Student: The target is the DUF4288 domain-containing protein from Omnitrophica bacterium: MASQFFAVKTFFRSACEGRPERPDKYFDPDATLVEERIQLIKAKSPAEARKKAEKDAVEYARRILYKNPYNQQVTLEYMGLCEIYEIQQPLADKTEIYAASRIVSRKVSKARIGRTYLNERQAFDHSRRKKFLNKDHIHE

The starting minibinder is: NPLIDEINQKLEQLRRAEVNSEEAKRLIEEIKKLLKEAWEQDLSPEEKEEVYINWHTPYILADRKMPQ

Co-folded model of the target and the binder:
């Protein structure tokens, strides 16, 4: 089969280096930023799509370098987490690029399902939230 | 907060800006400057989190808008 399109999801985590300048009461040395990216990858197989996407993810992470508000050096790390979705249709309006099914209890509320499966960005202990409030951001 | 509102408006302008344009280049630097200004205000916890989360955004969009 010739090449086809895959939607590939990759995850990245920030690392902050250096002593923070003028830390305030909201500074949290354990807080990190997690980024979720989805790309179209043209490949002949899911395995090839993974290789291409992971190579791109490493290269992307290496290009992202800046200083945060506390003047710490921020680097980005590809977490090695990659999810691949084969696109079955030509790319056009309404083409499905992602679908997933999960079995859950009917007792779980809609709000809980949304929090669990839509944009869970928290990677940390909720008890630290008041040092730096974590809001549910769906996309950047 | 008017600075945060301005940052968000310029981020939307940057998302729509043409690749490799002078507009994109200008917006990237303006957004970085505005983020620094906003950080120096006496922000609520929610506002500080918003500025912190968006801090990386102009760098991410720069990678998209000003490719090598």
């Amino acid at each position: 089969m010739a090449s086809q399109f895959f939607a590939v999801k990759t995850f990245f985590r920030s690392a902050c280096e250096g002593r923070p300048e003028r830390p305030d009461k909201y500074f949290d040395p354990d807080a990190t930023l997690v980024e979720e990216r989805i790309q179209l990858i043209k490949a002949k197989s899911p395995a090839e799509a993974r290789k291409k996407a992971e190579k791109d993810a490493v290269e992307y992470a290496r290009r992202i370098l800046y200083k945060n508000p506390y003047n710490q050096q921020v680097t980005l790390e590809y977490m090695g987490l990659c999810e691949i979705y084969e696109i079955q249709q030509p790319l056009a309006d309404k083409t499905e690029i992602y679908a997933a099914s999960r079995i859950v209890s009917r007792k779980v509320s809609k709000a809980r399902i949304g929090r669990t499966y839509l944009n869970e960005r928290q990677a940390f202990d909720h008890s630290r939230r008041k040092k730096f409030l974590n809001k549910d951001h769906i996309h950047e | 907060n008017p600075l945060i509102d301005e940052i968000n408006q310029k981020l939307e302008q940057l998302r729509r800006a043409e690749v490799n344009s002078e507009e994109a280049k200008r917006l990237i630097e303006e957004i970085k400057k505005l983020l620094k200004e906003a950080w120096e205000q006496d922000l609520s916890p929610e506002e500080k989190e918003e500025v912190y989360i968006n801090w990386h955004t102009p760098y991410i969009l720069a990678d998209r808008k000003m490719p090598q």

Tutor: Every structure and outcome here is computed, with predicted interfaces compared in place of measurements.

Student: Any binding penalty from E49Q in the binder?

Tutor: None is predicted, and no bonus either. In the binder's third helix, E49 rests against target F132 and K135 and hydrogen-bonds to the K135 backbone. Uncharged glutamine keeps F132 and trades K135 for target F124, apparently an even exchange. The starting design remains the running best, which changes only when a candidate beats it.

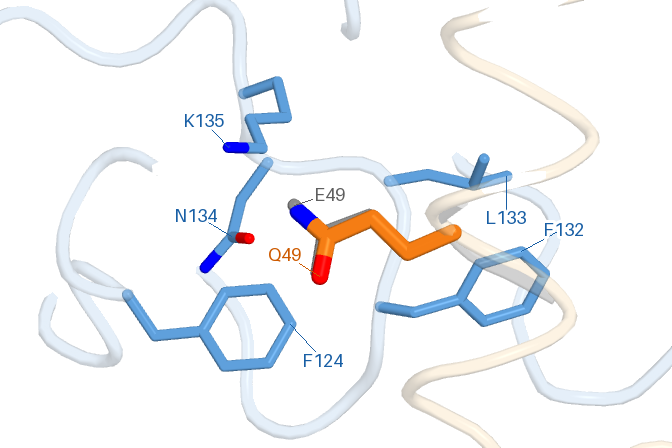
E49Q near target F124, F132 and K135, with the old side chain gray, the new one orange and target residues blue. Throughout, dashed lines are the polar contacts of just the one model drawn; the text follows the consensus of the predictions, so the two can differ.

Student: Does Y59F weaken or strengthen the binder's association with the target?

Tutor: It weakens the predicted association. Both rings lie against Y66 on a target strand, but the binder shifts and its E49 loses contact with target K135. Why removing the hydroxyl does this is unclear.

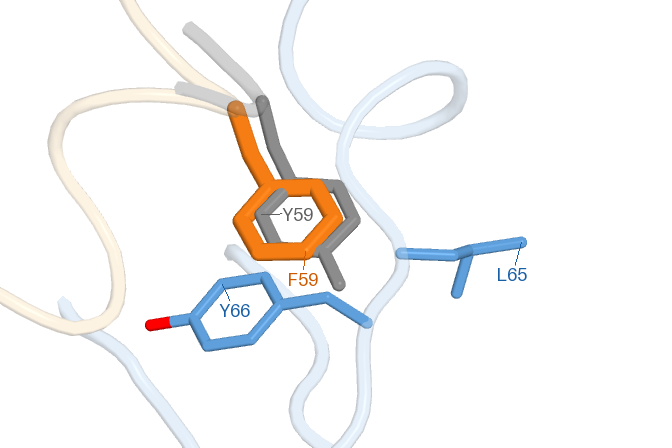
Y59F beside target L65 and Y66.

Student: Tell me whether E46D improves affinity.

Tutor: No, predicted affinity is steady. Neither acid makes a lasting target contact from this spot in the third helix, though binder E49 again loses target K135.

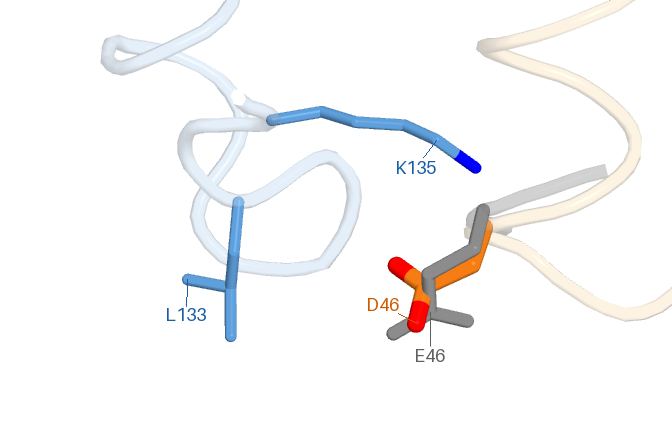
E46D with target L133 and K135.

Student: Any penalty from W55Y?

Tutor: Yes, a predicted penalty. Binder W55 covers target Y66, N68 and P69 and hydrogen-bonds to the backbone of K67. With tyrosine, the binder cannot be placed reliably. The smaller ring probably cannot reproduce tryptophan's combination of broad surface and ring NH donor.

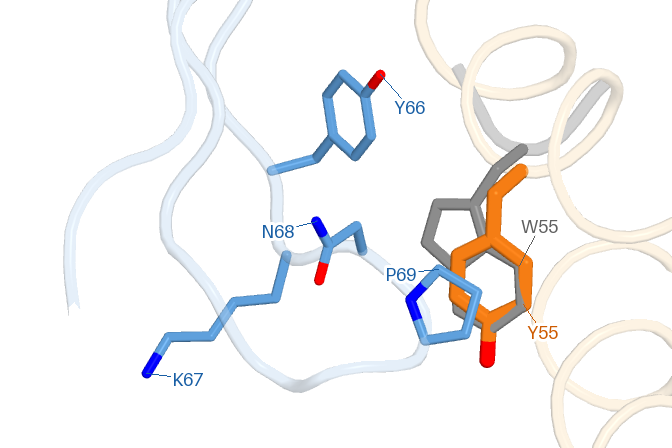
W55Y with target Y66, K67, N68 and P69.

Student: Does E46T weaken or strengthen the association?

Tutor: It greatly weakens it in the prediction, leaving the binding position uncertain. Binder E46 has no steady target partner to lose, so the contacts don't explain this.

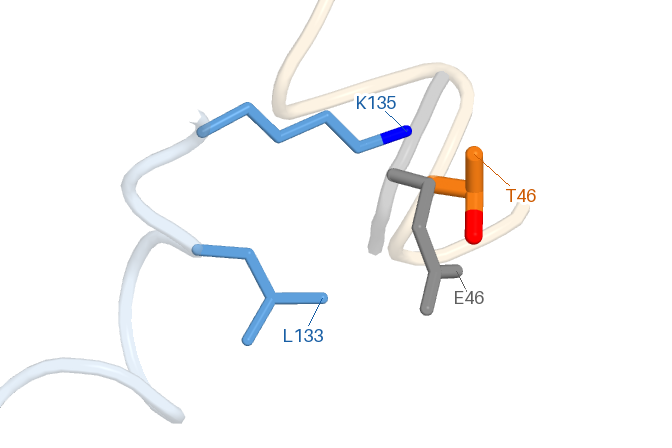
E46T overlaid on the earlier pose, with target L133 and K135.

Student: Does D63Y improve affinity?

Tutor: No, computed affinity drops sharply, and no dependable pose emerges. Late in the third helix, binder D63 forms a salt bridge with target R63 and touches target I64. Tyrosine removes the charge and adds bulk, either of which could be costly.

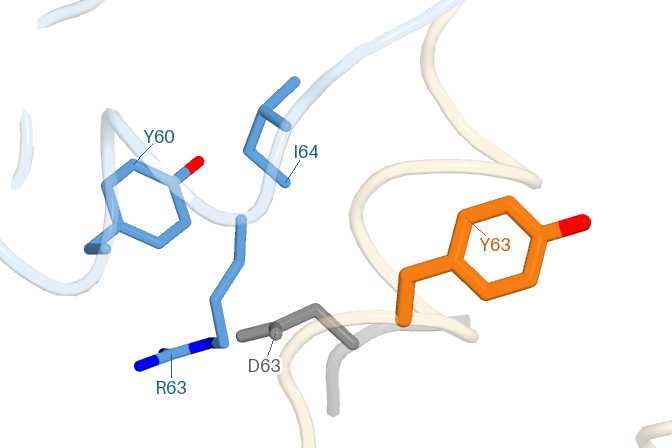
D63Y overlaid on the earlier pose, with target Y60, R63 and I64.

Student: Any penalty from W39Y together with E49Q?

Tutor: Yes, a large predicted one, with the binder's placement in doubt. W39, in its second helix, normally sits against target loop residues P69 and Y70. Since E49Q alone is neutral, suspicion falls on the smaller ring at 39.

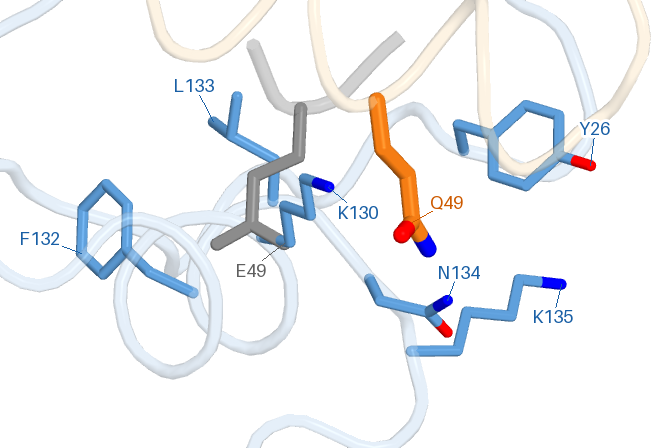
The E49Q site of this candidate, with target Y26, F132 and K135.

Student: Does P45Y weaken or strengthen the association?

Tutor: The modelled association weakens, and the pose becomes unreliable. Binder P45, early in the third helix, lies against Y26 in a target loop. A compact, rigid proline may fit there better than a long aromatic side chain.

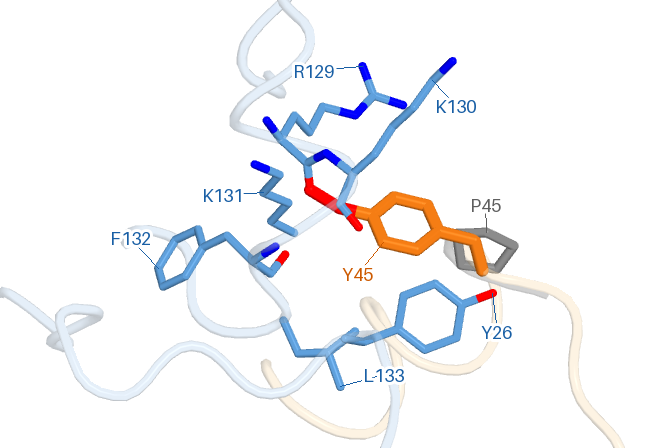
P45Y with target Y26 and the stretch from R129 to L133.

Student: Tell me whether W39Y alone improves affinity.

Tutor: No, predicted affinity falls steeply, again without a trustworthy pose. This mutation is therefore damaging by itself. Target P69 and Y70 seem to need tryptophan's wide, flat face.

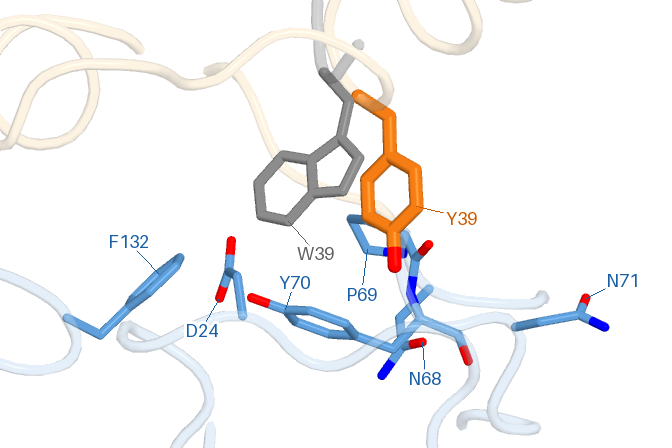
W39Y overlaid on the earlier pose, with target N68, P69 and Y70.

Student: Any penalty from I60V?

Tutor: None; it's a predicted bonus. Binder I60, in the third helix, presses against target Y60 and I64. Valine, one carbon smaller, only grazes those two and target E35. These lighter contacts don't readily explain the gain. I60V is carried forward in the new running best.

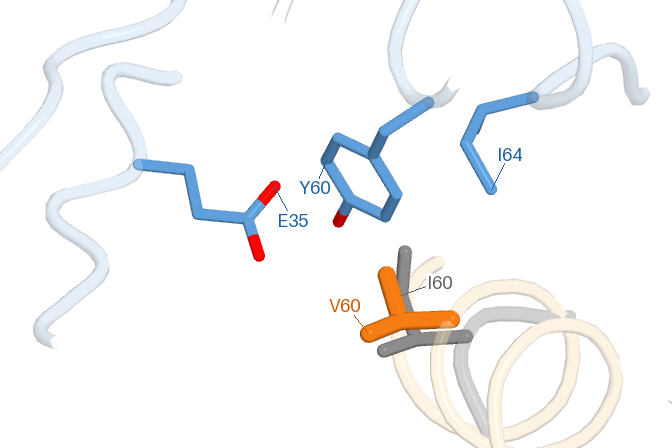
I60V with target E35, Y60 and I64.

Student: Does adding E50Y and V60M weaken or strengthen the association?

Tutor: Neither, by prediction. Binder E50 only brushes target R121, and tyrosine finds no steady partner. Methionine sits more fully against target E35 and Y60, while binder D63 loses target I64. Gains and losses may cancel, and the running best keeps E50 and V60.

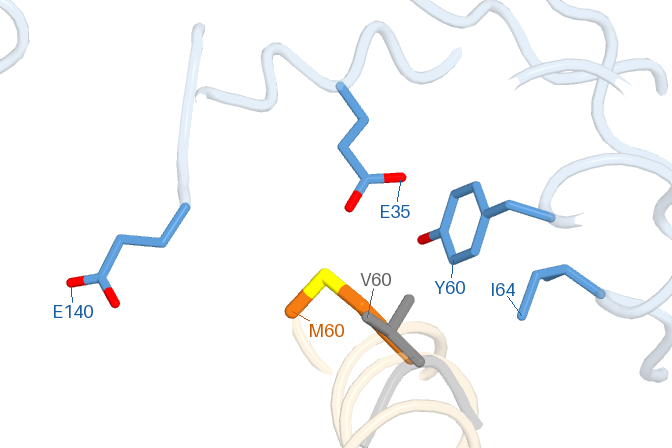
V60M with target E35, Y60, I64 and E140.

Student: Do K48L and E50D together improve affinity?

Tutor: No, expected affinity drops heavily and the pose is uncertain. Binder K48 forms a salt bridge with target D24 and leans on target Y26, and leucine cannot supply that charge. This seems likelier to matter than shortening the peripheral E50, but neither mutation is tested alone.

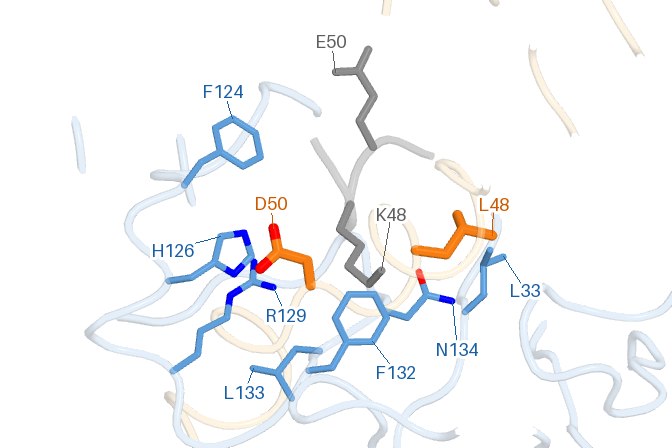
K48L and E50D overlaid on the earlier pose, with target L33, R129, F132 and L133.

Student: Any penalty from W39F with Y52F?

Tutor: Yes, a severe predicted penalty, with no reliable placement. Binder W39 and Y52 both contact target P69 and Y70, and Y52 also touches target F132 and hydrogen-bonds to target N68. The phenylalanines shrink one ring and strip the other's hydroxyl. Given W39Y, position 39 could account for the loss, so the hydroxyl's value stays unresolved.

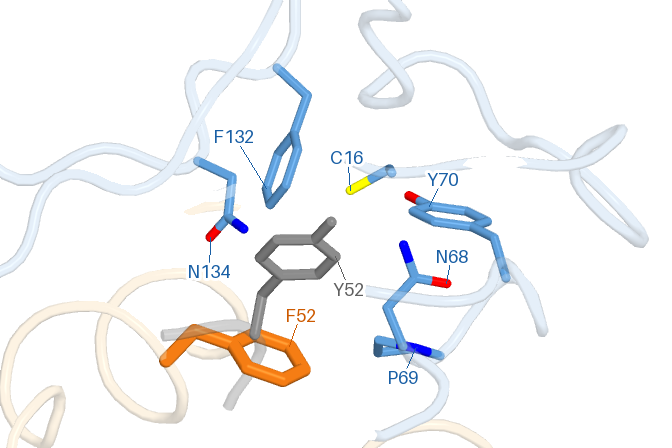
Y52F overlaid on the earlier pose, with target N68, P69, Y70 and F132.

Student: Does E49Q with P58T weaken or strengthen the association?

Tutor: It greatly strengthens the predicted association. In the running best, binder E49 has a salt bridge to target R129; glutamine gives that up but keeps target F132. Neither proline nor threonine at 58 makes steady target contact. Elsewhere, binder K48 gains packing against target D24 and L133, and binder H56 gains a hydrogen bond to target Y66, while binder D63 loses target Y60.

Proline lacks the backbone NH that helices use for hydrogen bonding, so replacing it may let the third helix settle better. But P58T is never tested alone, and E49Q was neutral only before I60V, so the credit belongs to the pair. Both join the running best.

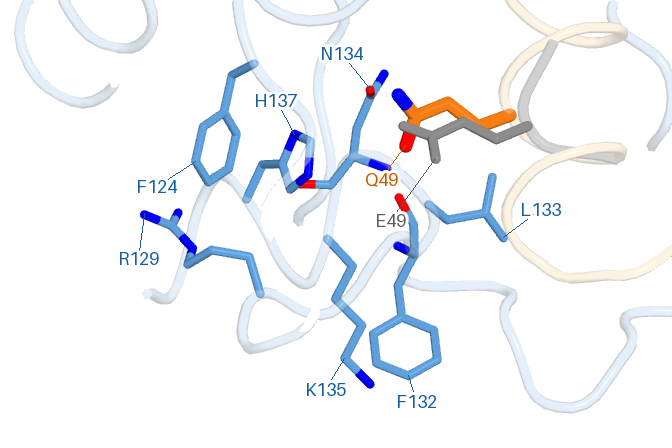
The E49Q site of this candidate, with target R129, F132 and L133.

Student: Tell me whether Y59W with D63E improves affinity.

Tutor: No, predicted affinity drops. Tryptophan still meets target Y66. The longer acid keeps target I64 but loses the salt bridge to target R63, and binder K48 slips off target L133. The broken bridge is a plausible cause, though the two mutations aren't separated.

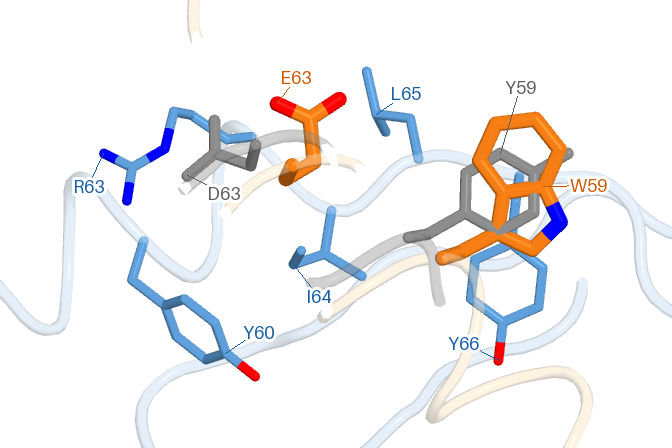
Y59W and D63E with target R63, I64 and Y66.

Student: Any penalty from E46V with W55F?

Tutor: Yes, a computed penalty. Valine loses binder E46's faint contact with target K131. Phenylalanine retains only target P69, giving up Y66, N68 and the hydrogen bond to the K67 backbone. The binder shifts, and its K48 leaves target L133. The losses at 55 look more important, though either mutation may contribute.

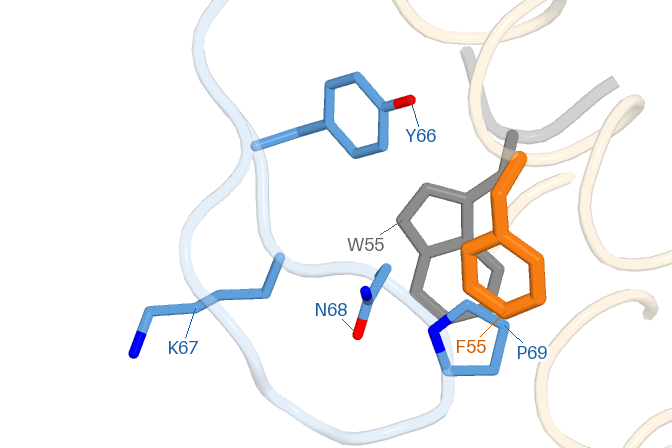
W55F with target Y66, K67, N68 and P69.

Student: Does E46N with Y52A weaken or strengthen the association?

Tutor: It weakens it in the model. Binder Y52 nestles among target L33, N68, P69 and Y70 and hydrogen-bonds to N68; alanine keeps none of that. Asparagine loses the light touch on target K131, and binder K48 again loses target L133. Removing the ring probably costs most, but it isn't tested alone.

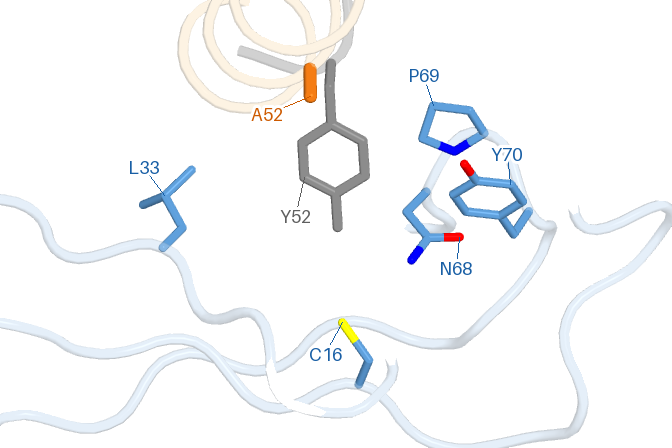
Y52A with target C16, L33, N68, P69 and Y70.

Student: Does W55I improve affinity?

Tutor: No, predicted affinity drops. Isoleucine still reaches target Y66 and P69, but loses N68 and the K67 backbone hydrogen bond, while binder K48 loses target L133. As with the other replacements here, hydrophobic contact alone appears insufficient.

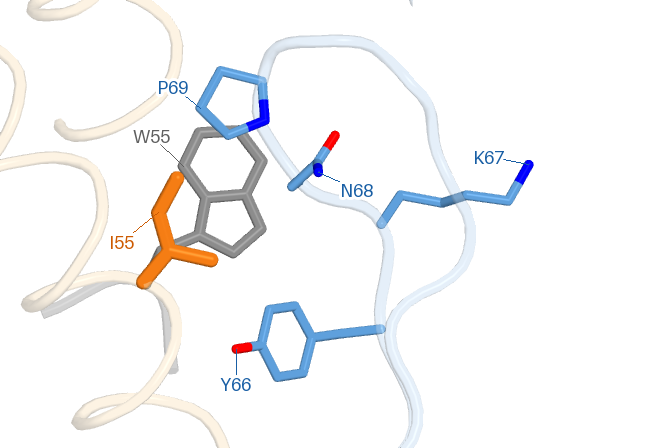
W55I with target Y66, K67, N68 and P69.

Student: Which design is best overall?

Tutor: The one carrying E49Q, P58T and I60V, which has a confidently modelled interface and is predicted to bind far better than the start: NPLIDEINQKLEQLRRAEVNSEEAKRLIEEIKKLLKEAWEQDLSPEEKQEVYINWHTTYVLADRKMPQ

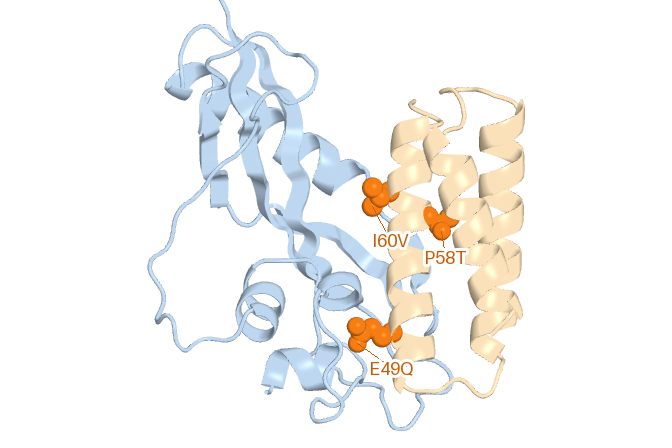
The final complex, with the target pale blue, the binder pale orange and the mutated side chains as orange spheres.

Student: What does this target want from a binder?

Tutor: The predictions favor aromatic side chains around the target's Y66 to Y70 segment. Binder W39 covers P69 and Y70, binder Y52 and W55 combine packing with hydrogen bonds to N68 and the K67 backbone, and binder Y59 rests on Y66. Binder H56, never varied, hydrogen-bonds to target E35 and Y66.

Salt bridges flank this patch: binder K48 to target D24, binder D63 to target R63, and the untested binder E40 to target R22. The predictions also favor proline at binder 45 against target Y26, valine over isoleucine at binder 60, and Q49 together with T58.

They argue against smaller side chains at binder 39 or 55, phenylalanine at 59, and tyrosine at 45 or 63. Candidates that remove Y52's ring or K48's charge, or lengthen D63, also fare worse, though each carries a second mutation. Even a position with little contact needs care: binder 46 is predicted to tolerate aspartate but not threonine.